# Nanobody substitutions against a cyanobacterial DNA uptake protein

The target was a DNA uptake protein from Cyanobacteriota.

Target sequence: MLSWLQIQTIRNRLLNDPYYRLQSLEEIAVAVSLGIQIDVNQATVDDWLRLPGLSIHQARSLVQLSHAGVQFYCIEDIAAALSVPVQRLAPLTPILKFCYYDAETSPLIRLNPNTATVEDLIQIPTMDLALAQAVVENRQMAGAYRNLVDFQKRLSLPGQIISQLMHYLSF

Starting nanobody, numbered sequentially along the chain: EVQLVESGGGLVQPGRSLTLSCAASGSITEYSLMGWYRQAPGKQRELVAAILADIIGYADSVKGRFTISRDNAKNSIYLQMNSLRPEDTALYYCARAGAGPDGLDYWGQGTQVTVSS

Predicted complex (target, then binder):
């Protein structure tokens, strides 16, 4: 158990050292309490190295994928990219921020398929009425979509369709 | 901005129990660093207990007698105070550690606890 003095010491280190490497889940919680998050789709190697349990090789691999245009939507995407079980990375979830960015220009307005109406969804260029209706029906029958991978699997969408839709959705 | 409102203070006899509540009117999460502090007359304000996610810390003087807890659904934290002693007499404050550029913490107005025969 951390004492209050230890919490204040960690807070002071984090406020004064933007490159401090977090050494435990408790330090992650303190960092999150300060509003510190790592944007997985804009993170540098130094950003990734702040996290416990990530090697420089792993950090470089994630950055190389981002530079090649890969967008991480959920923790499962990162686990797949590193070929590790998701359970190994799950404790990092509170400090990770999943924002989707267009490589050239990024409209920040995206639709949440858990709240969007059929009328909202059909405004997406690759979304026809049948698919928009299926999106709403599936969430009514099976509950909210957790992430893009869950959305793809539940709707049985081809990868080509998902690669186009991902630019217009946020979960 | 967070506003914190404490309640549950009062006059109690030594050995008895009391539960303090702190309701937050702004956004707090399980990753907000929340705590209970107390200040007796003529003394400096001291930490009693703190909570951050599943991490809980207590001052040595209250360990085993006091329990801090969080109810995320009610946006509230609590302090269960058992086996109260006269030296626990103080004004008890709820606080959230600040994350702003100036490092300001948010404080409630306090609730008085008096332990006396």
């Amino acid at each position: 158990m951390l004492s209050w003095l230890q919490i204040q010491t960690i807070r002071n280190r984090l406020l004064n050292d933007p490159y401090y490497r977090l050494q435990s889940l408790e330090e992650i919680a303190v960092a999150v309490s300060l509003g510190i998050q790592i944007d997985v789709n804009q993170a540098t190697v130094d950003d990734w190295l702040r996290l416990p349990g990530l090697s420089i090789h792993q950090a470089r691999s994630l950055v190389q994928l981002s530079h090649a245009g890969v967008q991480f939507y959920c923790i499962e995407d990162i686990a797949a990219a590193l070929s590790v079980p998701v359970q190994r990375l799950a404790p990092l979830t509170p400090i990770l921020k999943f924002c989707y960015y267009d490589a050239e220009t990024s409209p920040l307005i995206r639709l949440n398929p858990n709240t969007a109406t059929v009328e909202d969804l059909i405004q997406i260029p690759t979304m026809d009425l049948a698919l928009a209706q299926a999106v709403v029906e599936n969430r009514q029958m099976a509950g909210a979509y957790r992430n893009l991978v869950d959305f793809q699997k539940r709707l049985s969408l081809p990868g080509q369709i998902i690669s186009q839709l991902m630019h217009y959705l946020s979960f | 901005e967070v506003q914190l409102v404490e309640s549950g203070g009062g006059l109690v006899q030594p050995g008895r129990s009391l539960t303090l509540s702190c309701a937050a009117s702004g956004s707090i999460t399980e990753y907000s660093l929340m705590g209970w502090y107390r200040q007796a007359p003529g003394k400096q304000r001291e930490l009693v207990a703190a909570i951050l996610a599943d991490i809980i810390g207590y001052a040595d003087s209250v360990k085993g007698r006091f329990t801090i807890s969080r109810d995320n659904a009610k946006n509230s934290i609590y302090l269960q105070m058992n086996s109260l002693r006269p030296e626990d007499t103080a004004l008890y404050y709820c606080a959230r550690a600040g994350a702003g550029p100036d490092g300001l913490d948010y404080w409630g107005q306090g609730t008085q606890v008096t332990v006396s025969s």

All structures and binding outcomes here were computed, not measured.

## CDR3 and the neighbouring loops

The first candidate carried G100->M in CDR3, and the result was a large predicted gain. The glycine had made no lasting contact, whereas the methionine lay against target I36 and formed a main-chain hydrogen bond with the backbone of target L34. Binder L33 also came to rest on target R11. A flexible, nonpolar side chain probably suited this hydrophobic patch and helped seat the loop. This candidate became the baseline.

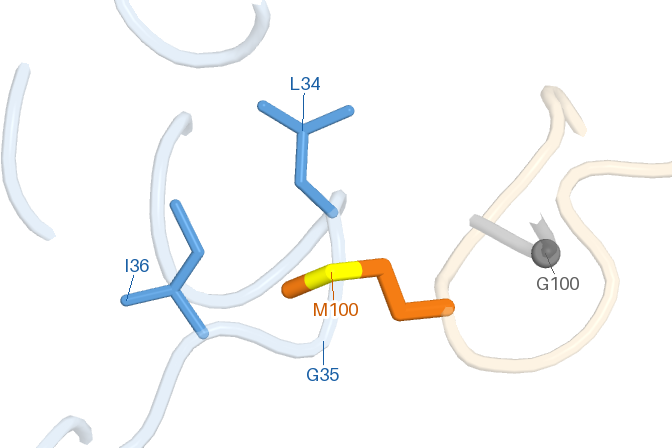
G100->M beside target L34, G35 and I36, with the old side chain in gray, the new one in orange and target residues in blue. The close-ups each come from a single predicted structure, whose polar contacts are dashed; the text goes by what most predictions agree on, which may be fewer bonds.

Next, D54->M and G57->D in CDR2, together with A99->R in CDR3, were predicted to be helpful. Neither CDR2 position had engaged the target steadily before. Now M54 grazed target M1, while D57 sat against target S3 and hydrogen-bonded to the backbone of target W4. Aspartate often accepts such bonds from exposed amides at the start of a helix. R99 kept the alanine's contact with target L34, added target G35 and bonded to the backbone of target T126. The pose shifted, and binder M100 lost its hold on target L34 and I36. The gain could not be assigned to any one substitution, and all three entered the baseline.

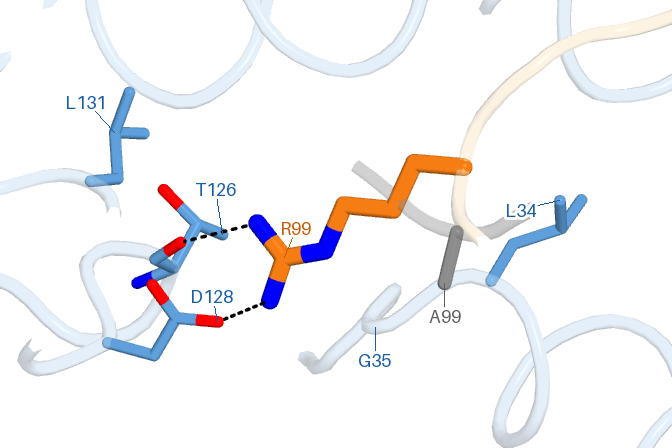
A99->R with target L34, G35, T126, D128 and L131.

Combining D57->G in CDR2 with P101->R and D102->G in CDR3 was computed to be strongly unfavorable. Glycine at 57 gave up target S3 and W4. R101 replaced the proline's packing against target L15 with a hydrogen bond to that residue's backbone, and position 102 made no steady contact in either form. The pose moved again, restoring the bond between binder M100 and target L34. These bonds apparently did not make up for removing the aspartate, or perhaps for loosening CDR3, and the baseline was kept.

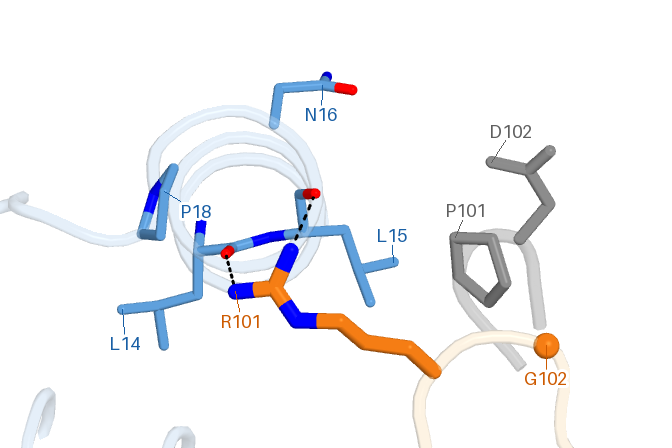
P101->R and D102->G with target L14, L15, N16 and P18.

S32->D, alone in CDR1, gave a predicted gain. Neither serine nor aspartate touched the target consistently, so direct contacts did not explain it. Elsewhere, binder Y31 gained a main-chain hydrogen bond with target S33, framework Y37 met target W4, and binder M100 reached target L15. The aspartate may have acted indirectly, through the conformation of CDR1. It was carried into the baseline.

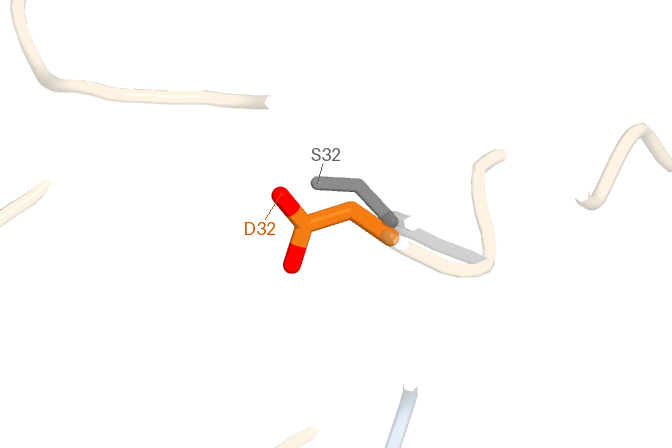
S32->D, with no target residue near enough to be drawn.

## The surface facing target W4 and R11

A candidate with A50->V and D57->S in CDR2 and A97->Y in CDR3 was predicted to be harmful. V50 leaned on target W4 as the alanine had. S57 preserved the hydrogen bond to the W4 backbone but lost target S3. Position 97, formerly just brushing target R11, now placed a tyrosine against W4, and framework Y37 lost its contact there. Crowding around the tryptophan and loss of the aspartate were both plausible causes. None of these substitutions was retained.

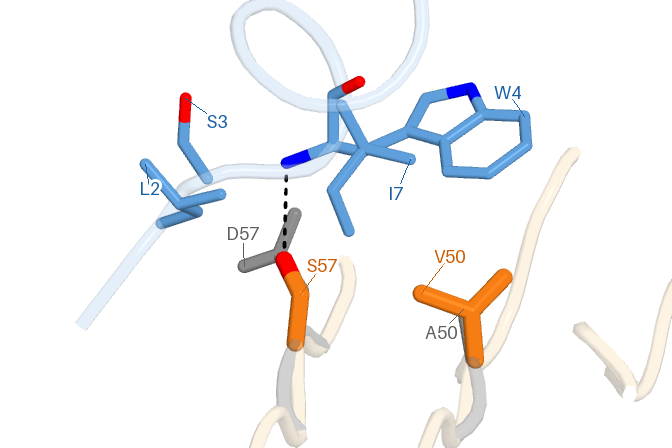
D57->S and A50->V with target L2, S3, W4 and I7.

A large predicted loss followed from the single CDR1 substitution L33->E. The leucine had nestled among target W4, I7 and R11. Glutamate instead hydrogen-bonded to target W4 and Q8 and made a salt bridge with R11, while binder I55, D57 and R99 picked up packing elsewhere. Those interactions look attractive, but a carboxylate must shed water to enter a largely nonpolar site, and its new partners probably did not repay that cost. Leucine stayed in the baseline.

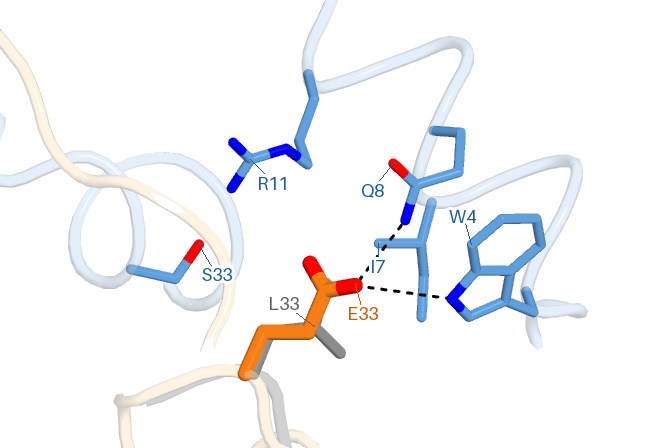
L33->E among target W4, I7, Q8, R11 and S33.

When L33->E was joined by L52->F and I56->M in CDR2, the candidate was computed to be highly unfavorable. In the baseline, L33 had covered target W4, I7 and R11, L52 had rested on target A29, V30 and S33, and I56 had only skimmed target M1. The variant could not be placed reliably, so its contacts offered no explanation, and it was dropped. Since the glutamate alone had brought a large predicted loss, little could be concluded about its companions.

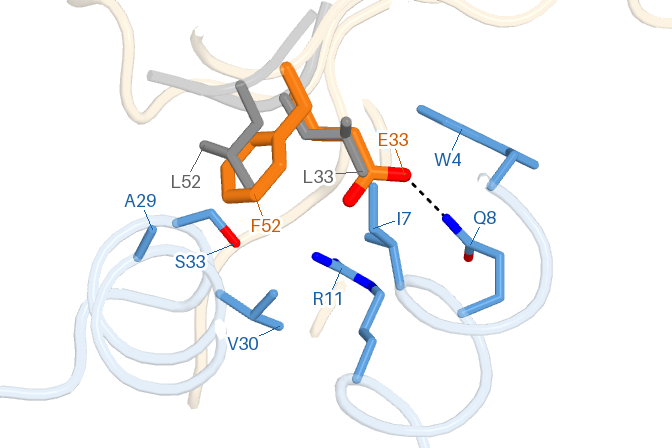
L33->E and L52->F with target W4, I7, Q8, R11, A29, V30 and S33.

L52->V in CDR2 was predicted to be harmless, with no clear change either way. The shorter branch gave up the leucine's packing on target A29, V30 and S33 for glancing contacts with target I7, A29 and S33. Binder L33 lost target I7 and framework Y37 lost target W4, while binder D57 and R99 settled against target W4 and L34, respectively. Either these changes balanced out or close packing at 52 mattered little. The baseline kept its leucine.

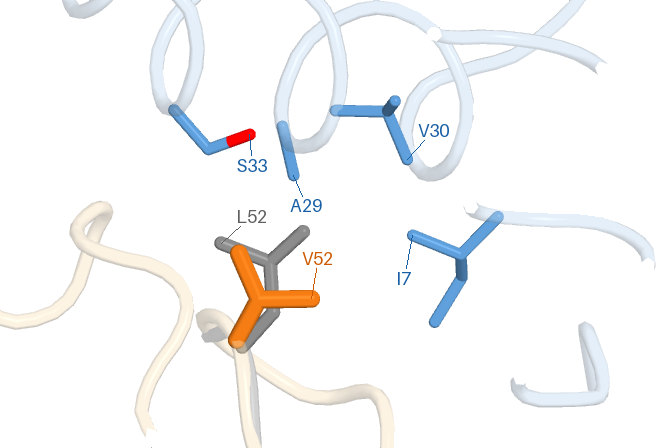
L52->V beside target I7, A29, V30 and S33.

Back in CDR1, L33->T was predicted to be very harmful. Threonine still touched target W4 and added a hydrogen bond to target S33, but it no longer packed against target I7 or R11. Framework Y37 also came away from the tryptophan. As with glutamate, polar bonding seemed a poor exchange for the leucine's nonpolar bulk, even without a charge to bury. The substitution was not adopted.

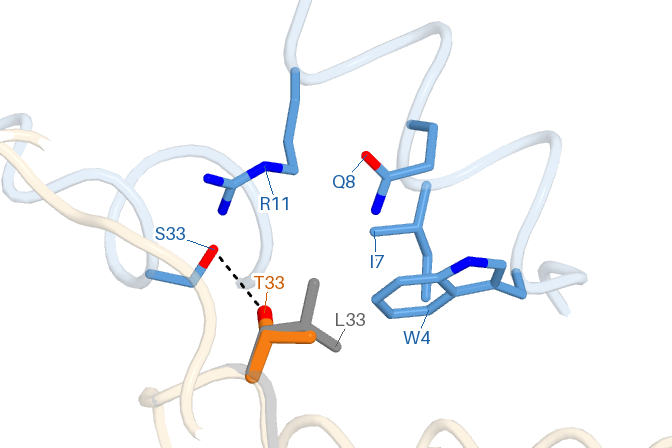
L33->T among target W4, I7, Q8, R11 and S33.

## CDR2 and CDR3 on either side of binder position 33

I55->N and D57->L in CDR2, with G98->D in CDR3, produced a large predicted loss. Previously, I55 had lain against target L2 and E26, D57 had engaged target S3 and W4, and the G98 backbone had hydrogen-bonded to target R11. No trustworthy arrangement emerged for the new complex. Chemically, the candidate made a hydrophobic contact polar, removed a hydrogen-bond acceptor and put a charge in place of a glycine, any of which might have contributed. The baseline stood.

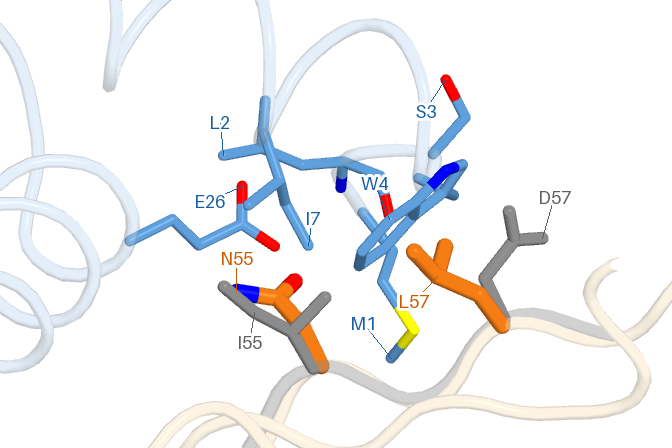
I55->N and D57->L, laid onto the baseline pose, with target M1, L2, S3, W4, I7 and E26.

The set of L33->E, M54->T and R99->P, one in each CDR, was computed to be strongly unfavorable. E33 packed against target W4 this time, with a hydrogen bond to target Q8 and a salt bridge to target R11. T54 lost the contact that methionine had by then made with target E26. P99 only brushed target L34, though the arginine's contacts had also become faint in this baseline. Binder Y31, Y37 and M100 lost their respective contacts with target S33, W4 and L15. The glutamate could have accounted for the outcome by itself, and the set was discarded.

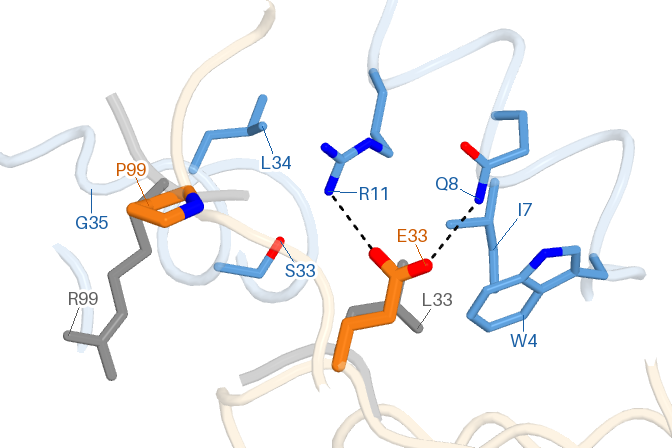
L33->E and R99->P with target W4, I7, Q8, R11, S33, L34 and G35.

On its own, G98->E in CDR3 was predicted to be harmful. The backbone hydrogen bond to target R11 survived, but the glutamate formed no salt bridge with that arginine. Binder Y31 lost its main-chain bond to target S33, and binder M100 lost its bond to target L34 and its packing on target I36, both present again in this baseline. Glycine may have allowed a loop shape that supported these neighbours, and it was retained.

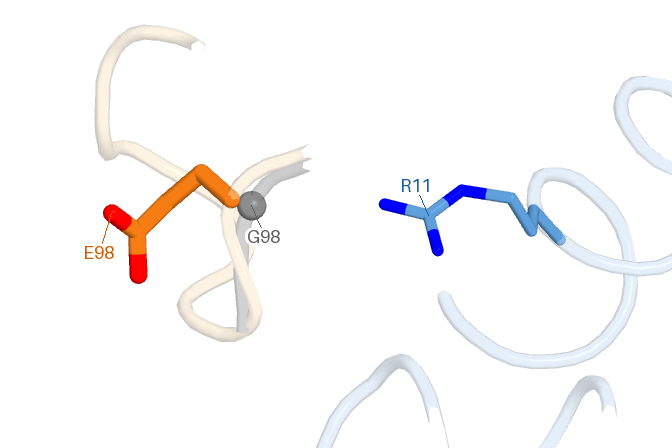
G98->E beside target R11.

M100->I, further along CDR3, was computed to be about neutral. Isoleucine kept the main-chain bond with target L34 and lay against target G35, where methionine had reached target L15 and I36. Binder D57 and R99 added packing on target W4 and L34, respectively. This suggested that a hydrophobic residue preserving the backbone bond mattered more than its exact shape. Methionine remained in the baseline.

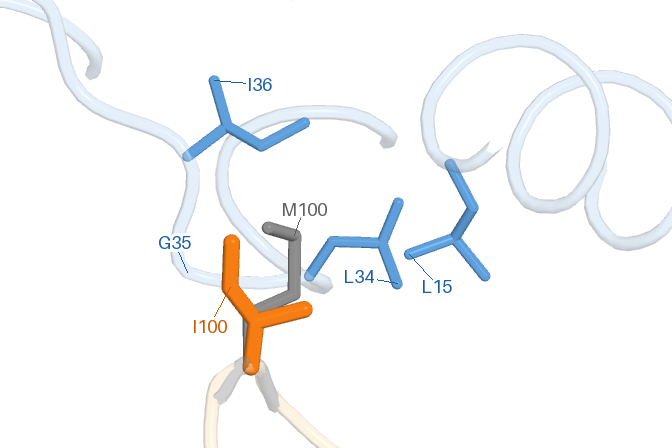
M100->I with target L15, L34, G35 and I36.

A candidate bearing L33->E, D57->G and A97->R, again spanning the CDRs, showed a large predicted loss. E33 touched target W4, bonded to target Q8 and paired with target R11, but lacked the leucine's contact with target I7. G57 kept only a faint touch on target W4, and binder I55 moved from target L2 to I7. Where alanine had grazed target R11, R97 pressed against it and bonded to Q8, bringing positive charges close together. That repulsion may have added to the costs at 33 and 57, but it was not isolated. The baseline was unchanged.

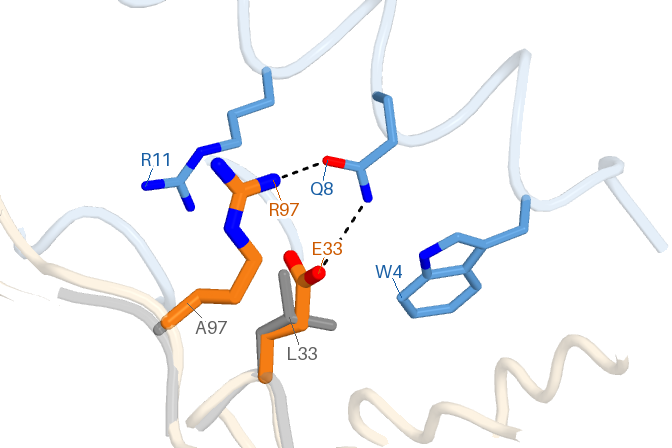
L33->E and A97->R with target W4, Q8 and R11.

Tested singly, D57->G in CDR2 was predicted to be very harmful. The packing on target S3 and the hydrogen bond to the target W4 backbone both disappeared. Binder L33 also lost target I7, and framework Y37 lost W4, although binder I55 and R99 gained contacts. This supported the idea that the aspartate anchored CDR2 at the start of the target helix, and it was kept.

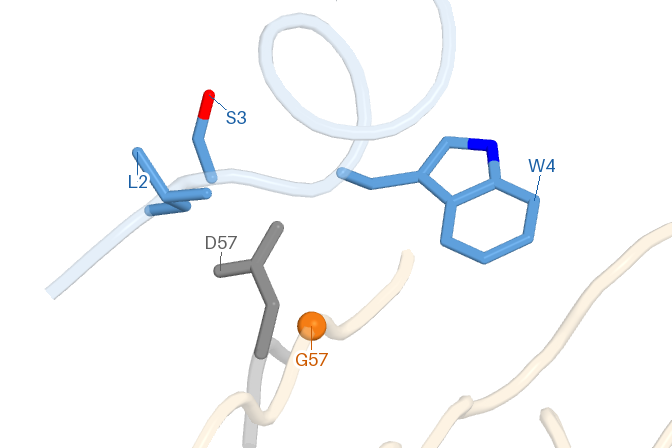
D57->G beside target L2, S3 and W4.

## The whole interface

The best design carried G100->M, D54->M, G57->D, A99->R and S32->D. Together they gave a large predicted gain over the start, with a confidently modelled interface.

Final sequence: EVQLVESGGGLVQPGRSLTLSCAASGSITEYDLMGWYRQAPGKQRELVAAILAMIIDYADSVKGRFTISRDNAKNSIYLQMNSLRPEDTALYYCARAGRMPDGLDYWGQGTQVTVSS

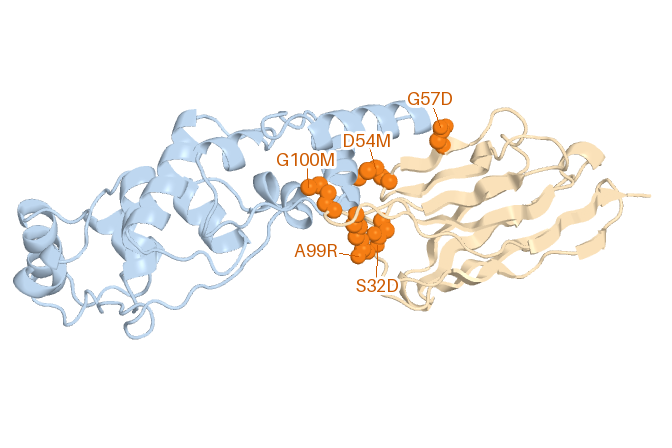
The final complex, with the target in pale blue, the binder in pale orange and side chains that differ from the start as orange spheres.

The predictions favored a nonpolar cradle for target W4, formed by binder L33, Y37, L47 and A50. Leucine at 33 also reached target I7 and R11, and was strongly preferred to glutamate or threonine. At binder 57, they favored an aspartate bonded to the target W4 backbone. In CDR3, they favored glycine over glutamate at 98, and either methionine or isoleucine at 100 with its backbone paired to target L34.

Binder Y31, L52, M54 and I55 supplied aromatic and aliphatic packing along target E26 to S33, with valine tolerated at 52. Aspartate at binder 32 was predicted to help without a direct contact. The clearest things to avoid were glycine at binder 57 and a polar or charged residue at binder 33, even one offering new hydrogen bonds or a salt bridge.